Substitutions in an antibody Fv against a UPF0033 domain protein

The starting design was an antibody Fv modelled against a UPF0033 domain-containing protein from unclassified Candidatus Omnitrophota. Its light chain (LC) lay along a target helix, while its heavy chain (HC) covered the end of that helix, the following loop and a neighbouring strand. All structures and binding effects described here came from computation, and none was measured.

Target sequence: MTGMQDAAVMTVDVRDMTCAQALAVVARAISHRANGQRLHVLYNAQDVKRDLMVWAADRGVKMSEAGPDRLQVHR

Starting design: VH: QVQLVQSGAEVKKPGASVKVSCKAFGYTFTSYRMHWVRQAPGQGLEWVGWIDPSDGYTNYAQKFQGRVTMTRDTSISTAYMELSRLRSDDTAVYYCARLFISKSLPEIWGQGTMVTVSS VL: DIQMTQSPSSVSASVGDRVTIACRASESIGILLNWYQQRPGKAPQLLIYAASILASGVPSRFSGSGSGTDFTLTINSLQPEDFATYYCQQEFGLPLTFGGGTKLEIK

The two are predicted to dock like this:
Amino acid sequence: MTGMQDAAVMTVDVRDMTCAQALAVVARAISHRANGQRLHVLYNAQDVKRDLMVWAADRGVKMSEAGPDRLQVHR
Amino acid sequence: QVQLVQSGAEVKKPGASVKVSCKAFGYTFTSYRMHWVRQAPGQGLEWVGWIDPSDGYTNYAQKFQGRVTMTRDTSISTAYMELSRLRSDDTAVYYCARLFISKSLPEIWGQGTMVTVSS
Amino acid sequence: DIQMTQSPSSVSASVGDRVTIACRASESIGILLNWYQQRPGKAPQLLIYAASILASGVPSRFSGSGSGTDFTLTINSLQPEDFATYYCQQEFGLPLTFGGGTKLEIK
């Protein structure tokens, strides 16, 4: 498949992780993505979502909902 | 199917330059930063730097600043690392790596390129 | 630069033993600490990331713990394939830095 939407979006899965683990995994993904690469985060716990959103705000990282159980990380 | 394939071993004299290539297969080359790590014989791992293949932006460890140049050719999904003014302590295996991992996106290392600098 | 100090530099152990390897960062890195295994003649392989999360396919006899500056890799019930060199690596800041390595040898 030629340059499909999967190839344009980096997805990390933090389902079933603690908040600390999820934060570390997301921070790692942000540090390894190419500039402008879209990043999505799959979660299944509301406390993880909340902590990610707070963490993002504190660090100036734009993060928003991209559908059920999915966040997107902007540049 | 996802892999990084590096160019073959090089033997160089002090003062020369070497350019190592790293070709990406099975993933979108421009989506992930490419890291370079070296290992002198019998020694530990040393990070050299990274290149962002989408825009060519680079970040080098201070030790290599001024001697290393990382480039890429997106048309052939290939990254390059050039090290100039070689000296004997640059003798090492040079690895390229995509260091990102998630459950669906494993970390991938090239097979390594031995660069030998001998007088 | 964040200096990573590993201890011990080498360990002699037998199949079935439990081995613990320590890694200390020169400043707090949270849990942004990785462990790599390297067999002779091979590229390093990621074992553990985020201090404690096993990479895909890594046996459960490997575990990692710690936060801040002090981290531990534990291998329970050593197997023959575990005799290798182990490196910790921080990714809290650039440059990425590795510990000096711990060579695990057959006793």

Residues are numbered sequentially along each chain, without an antibody numbering scheme, and binder residues always carry HC or LC.

On the helix, LC I31 rested against target A20, Q21 and A24, while LC E91 and HC E107 formed salt bridges with target R28. Target H32 met HC R33, HC H35, HC L99 and LC E91. In the loop, target N35 made hydrogen bonds with HC R33, HC D52 and HC D55, and on the strand, target M10 lay against HC Y32. Each round altered the best design so far, called the parent sequence.

Round 1 combined T to W at HC position 28 with I to Q at LC position 53, and the pair underperformed in silico. HC T28 had made no lasting contact, whereas LC I53 had leaned on target M17 and Q21. A polar glutamine may have suited the methionine less well, but the variant could not be placed reliably, and neither substitution could be singled out.

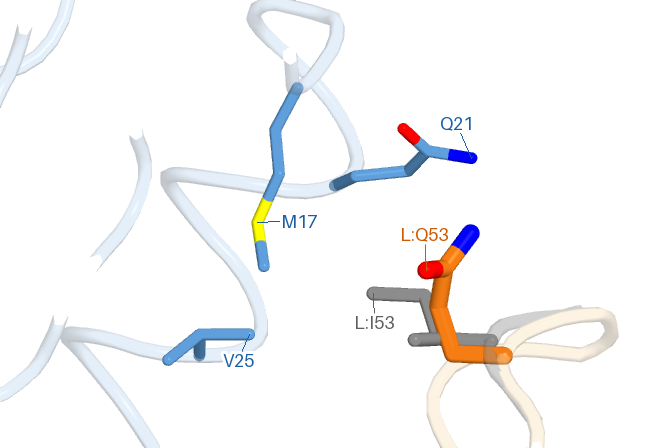
I to Q at LC position 53, with the old side chain in gray, the new one in orange, and target M17, Q21 and V25 in blue. Each close-up shows one of several predicted models, with close polar atoms joined by dashes; the description keeps to bonds found in a majority of the models.

In round 2, T to R at HC position 30 and D to G at HC position 52 together underperformed the parent sequence. HC T30 had only grazed target A34, but HC D52 had nestled against target A34 and N35 and hydrogen bonded to the latter. Glycine has no side chain to supply those bonds, a plausible cost, although the new binding geometry was uncertain.

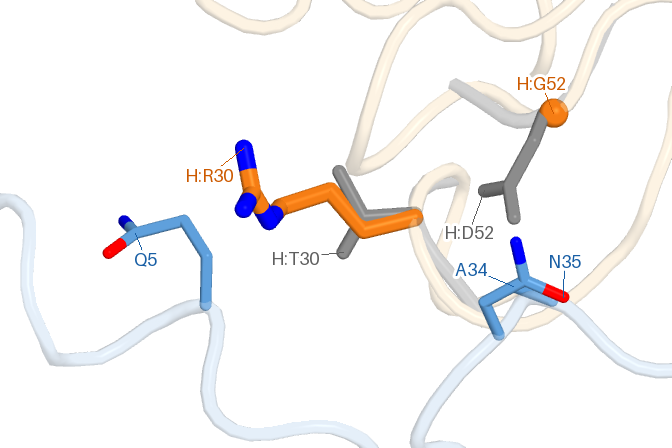
T to R at HC position 30 and D to G at HC position 52, near target Q5, A34 and N35.

Round 3 brought R to Q at HC position 33 and D to T at HC position 55, and the variant underperformed in silico. HC R33 had stretched along target S31, H32 and R33, bonding to their backbone, and both replaced residues had bonded to target N35. No dependable model of the complex emerged, but a shorter, neutral glutamine would probably struggle to reproduce the arginine's network.

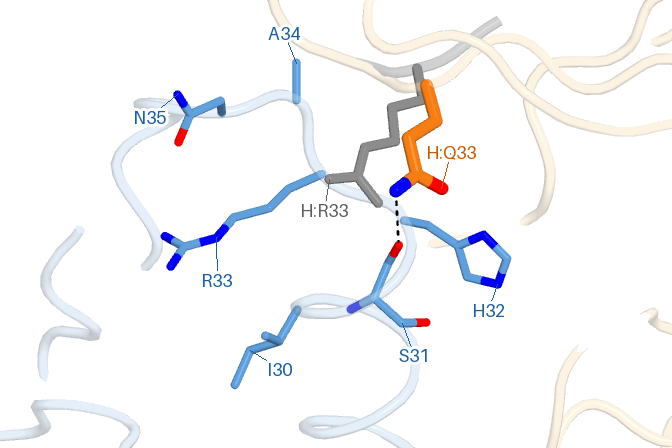
R to Q at HC position 33, beside the target stretch from I30 to N35.

With T to Y at HC position 30 and I to L at LC position 31, round 4 outperformed the parent sequence in silico. Where threonine had merely brushed target A34, HC Y30 lay against target M4. LC L31 kept target A20 and Q21 but let go of A24. An aromatic ring against methionine offered a likely source of the gain, though the substitutions were not tested separately. Both were carried forward.

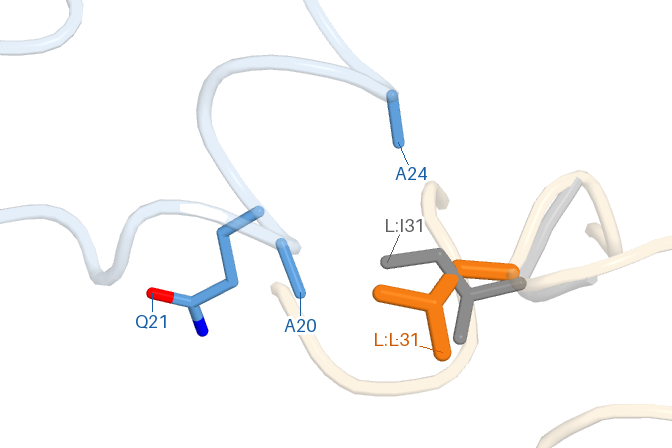
I to L at LC position 31, with target A20, Q21 and A24.

Round 5 changed Y to K at HC position 32 and underperformed. The lysine preserved the contact with target M10 and added a salt bridge to target D6. An exposed charge pair often contributes little, so it may not have made up for the broad ring that had covered the methionine.

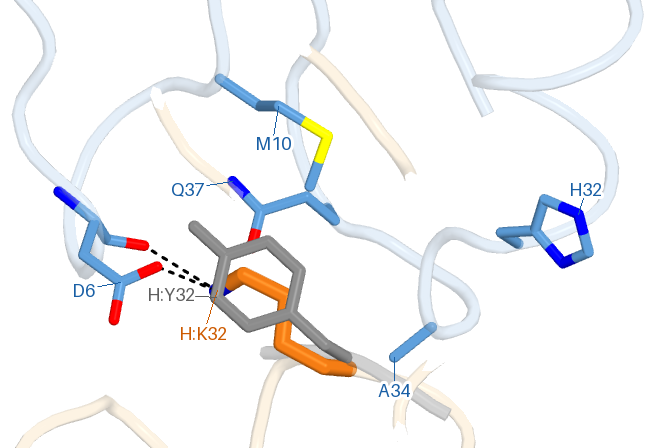
Y to K at HC position 32, among target D6, M10, H32, A34 and Q37.

Round 6 paired H to T at HC position 35 with I to R at HC position 101, and it underperformed in silico by a wide margin. HC H35 had hydrogen bonded to target H32, and HC I101 had sat among target M10, A29 and H32, between strand and helix. A long, charged arginine probably fitted that largely nonpolar spot badly, but the variant had no trustworthy placement, and either change could have contributed.

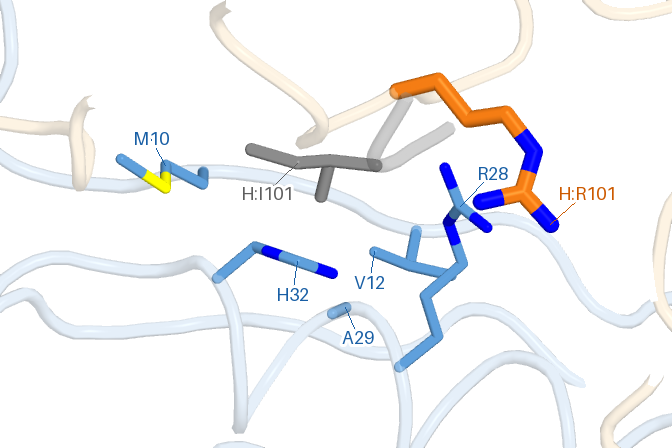
I to R at HC position 101, with target M10, V12, R28, A29 and H32.

N to Y at LC position 34, the sole substitution in round 7, underperformed the parent sequence. The asparagine had just reached target R28. A bulky tyrosine may have crowded that arginine and its acidic partners, although the modelled complex was too uncertain to show this.

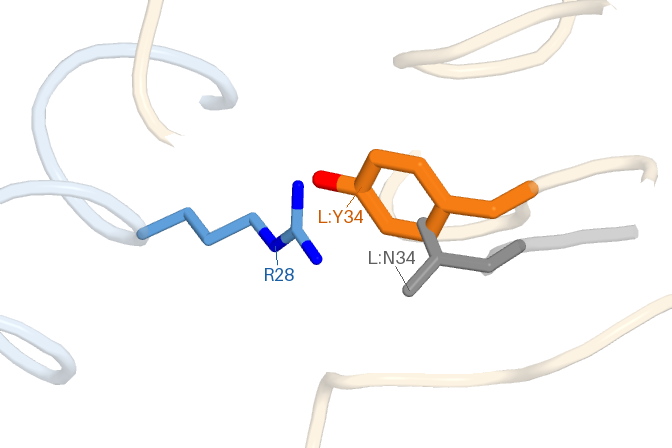
N to Y at LC position 34, next to target R28.

Round 8 introduced L to P at HC position 99 and F to L at HC position 100, and the result far outperformed the parent sequence in silico. HC P99 still rested on target H32, while HC L100 kept a backbone hydrogen bond to target R28 but lacked the phenylalanine's packing there. Elsewhere, LC L31 picked up target A24, and HC H35 lost its bond to target H32. These contacts did not explain so large a gain. Proline may have stiffened the third HC binding loop in a useful shape, or leucine may have relieved crowding. Both entered the parent sequence.

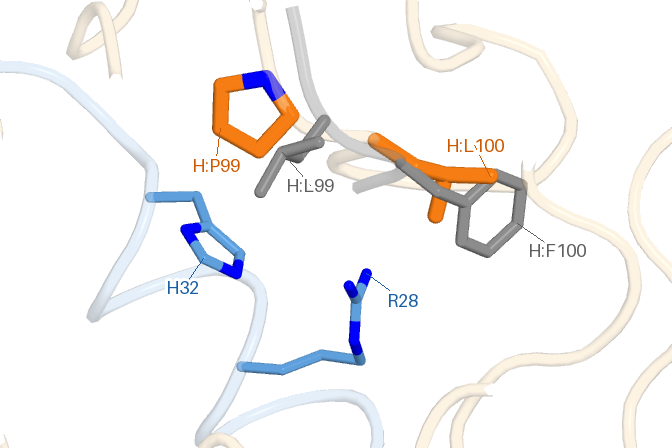
L to P at HC position 99 and F to L at HC position 100, with target R28 and H32.

In round 9, Y to N at HC position 32 came with L to K at LC position 31, and the combination underperformed. HC N32 only skimmed target M10, where tyrosine had packed. LC K31 held target A20 but lost Q21 and A24, and the bond from HC S31 to target Q37 also disappeared. Both sites seemed to have given up useful nonpolar contact.

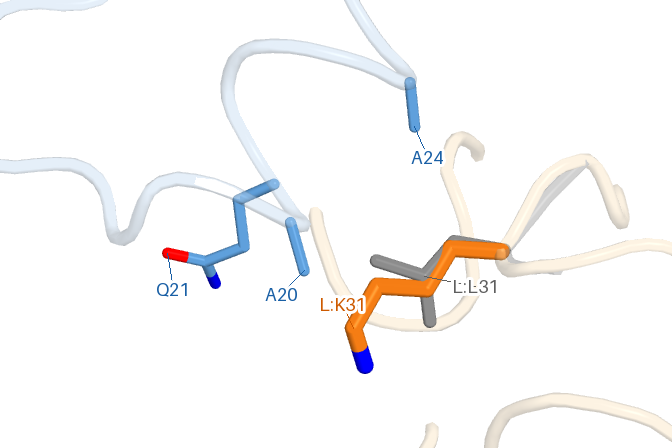
L to K at LC position 31, alongside target A20, Q21 and A24.

Round 10 tested S to I at HC position 54 with L to G at LC position 31, which together underperformed in silico. The serine had bonded to the backbone of target N35, something an isoleucine side chain cannot do. Glycine reduced the leucine's contact with target A20, Q21 and A24 to a faint touch on A24. New contacts from LC L32 to target A27 and from LC S52 to target Q21 apparently did not compensate.

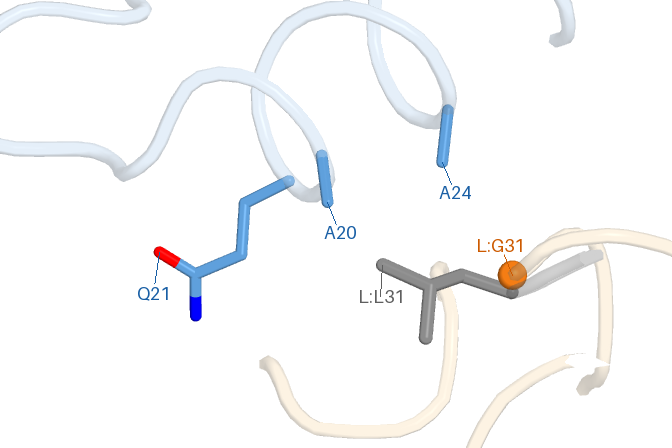
L to G at LC position 31, facing target A20, Q21 and A24.

The round 11 variant, D to K at HC position 52 plus I to A at HC position 101, underperformed heavily. Lysine reversed the charge of a residue that had bonded to target N35, and alanine removed most of a side chain that had touched target M10, A29, H32 and R33. Either loss could have mattered, and no reliable arrangement was predicted.

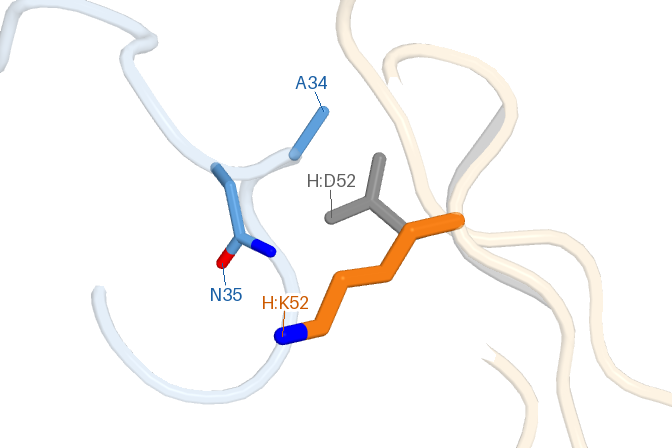
D to K at HC position 52, with the variant laid onto the parent's pose near target A34 and N35.

Round 12 made one substitution, I to L at HC position 101, and underperformed in silico. Leucine retained target M10, H32 and R33 but lost A29, while HC D55 gained packing against target N35. Because the two side chains are alike in size and hydrophobicity, the result suggested that this site was sensitive to where the chain branched.

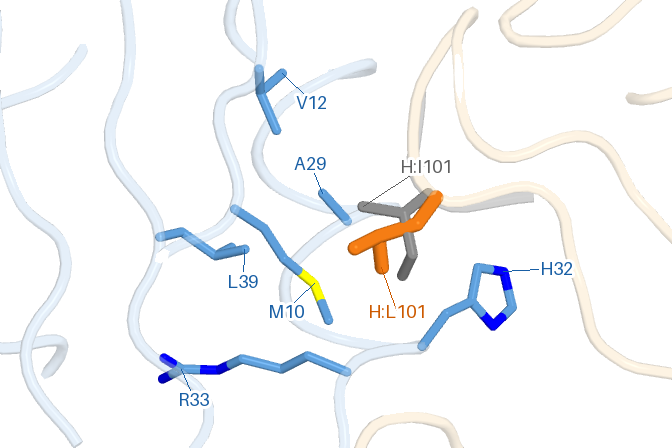
I to L at HC position 101, among target M10, V12, A29, H32, R33 and L39.

P to I at HC position 99 and I to V at HC position 101 followed in round 13, greatly underperforming the parent sequence. HC I99 still met target H32, but the shorter HC V101 no longer reached target R33. HC L105 also left target M10, while HC Y30 gained target G3. A looser loop and a less well filled site were both possible causes.

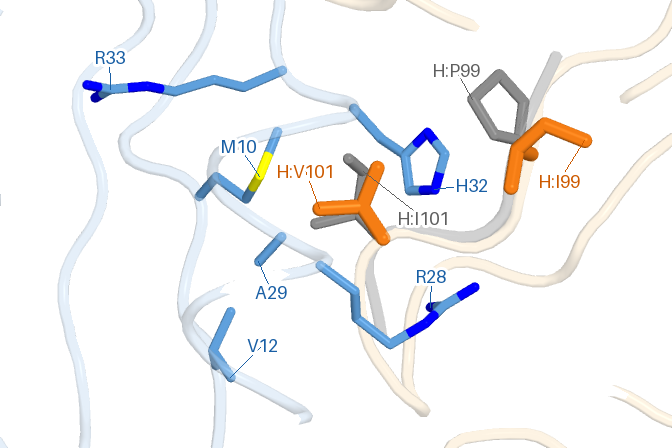
P to I at HC position 99 and I to V at HC position 101, with target M10, V12, R28, A29, H32 and R33.

Round 14 changed L to D at HC position 105 and outperformed the parent sequence in silico. The leucine had lain against target M10, whereas the aspartate made no persistent target contact, and the bond from HC H35 to target H32 returned. The benefit was therefore probably indirect, perhaps because a residue comfortable in water let the loop settle differently. The substitution was kept.

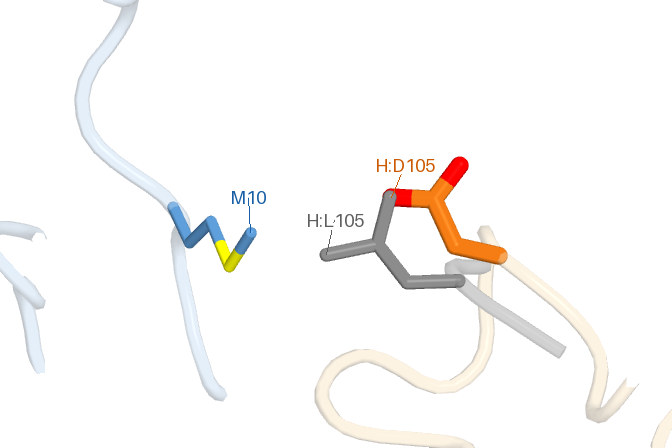
L to D at HC position 105, near target M10.

In round 15, I to D at HC position 101 underperformed severely in silico. The isoleucine had fitted among target M10, A29, H32 and R33, and the variant could not be positioned with confidence. Burying a charged carboxylate in that mostly hydrophobic site would be expected to carry a high cost.

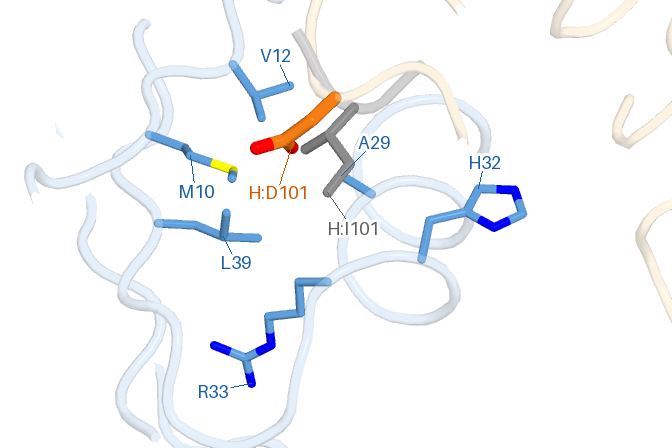
I to D at HC position 101, with the variant laid onto the parent's pose among target M10, V12, A29, H32, R33 and L39.

The best design overall came from round 14. It carried HC Y30, HC P99, HC L100, HC D105 and LC L31, far outperformed the starting design in silico, and had a confidently predicted interface.

Final design: VH: QVQLVQSGAEVKKPGASVKVSCKAFGYTFYSYRMHWVRQAPGQGLEWVGWIDPSDGYTNYAQKFQGRVTMTRDTSISTAYMELSRLRSDDTAVYYCARPLISKSDPEIWGQGTMVTVSS VL: DIQMTQSPSSVSASVGDRVTIACRASESIGLLLNWYQQRPGKAPQLLIYAASILASGVPSRFSGSGSGTDFTLTINSLQPEDFATYYCQQEFGLPLTFGGGTKLEIK

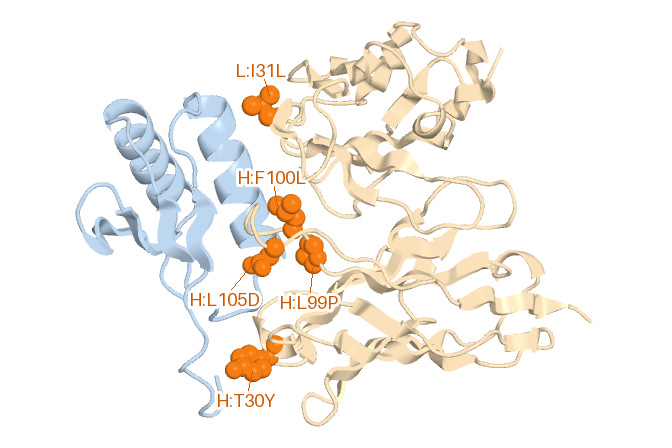
The whole final complex, with the target in pale blue, the binder in pale orange, and side chains that differ from the start as orange spheres.

Against this target, the predictions favored closely fitted nonpolar contacts alongside a network of hydrogen bonds. Between strand and helix, they favored isoleucine at HC position 101, even over leucine, with tyrosine at HC position 32 against target M10. Paired substitutions supported, less directly, tyrosine at HC position 30 against target M4, leucine at LC position 31 along the helix, and proline and leucine at HC positions 99 and 100. Aspartate was preferred to leucine at HC position 105, despite making no steady contact.

The better designs also kept HC R33 along the target backbone, the short polar side chains of HC D52, HC S54 and HC D55 around target N35, and the acidic LC E91 beside target R28 and H32. The predictions favored avoiding charge or altered shape at HC position 101, loss of the ring at HC position 32, and a bulky ring at LC position 34. On paired evidence only, they also weighed against lysine or glycine at LC position 31 and against removing the hydrogen bond partners of target N35.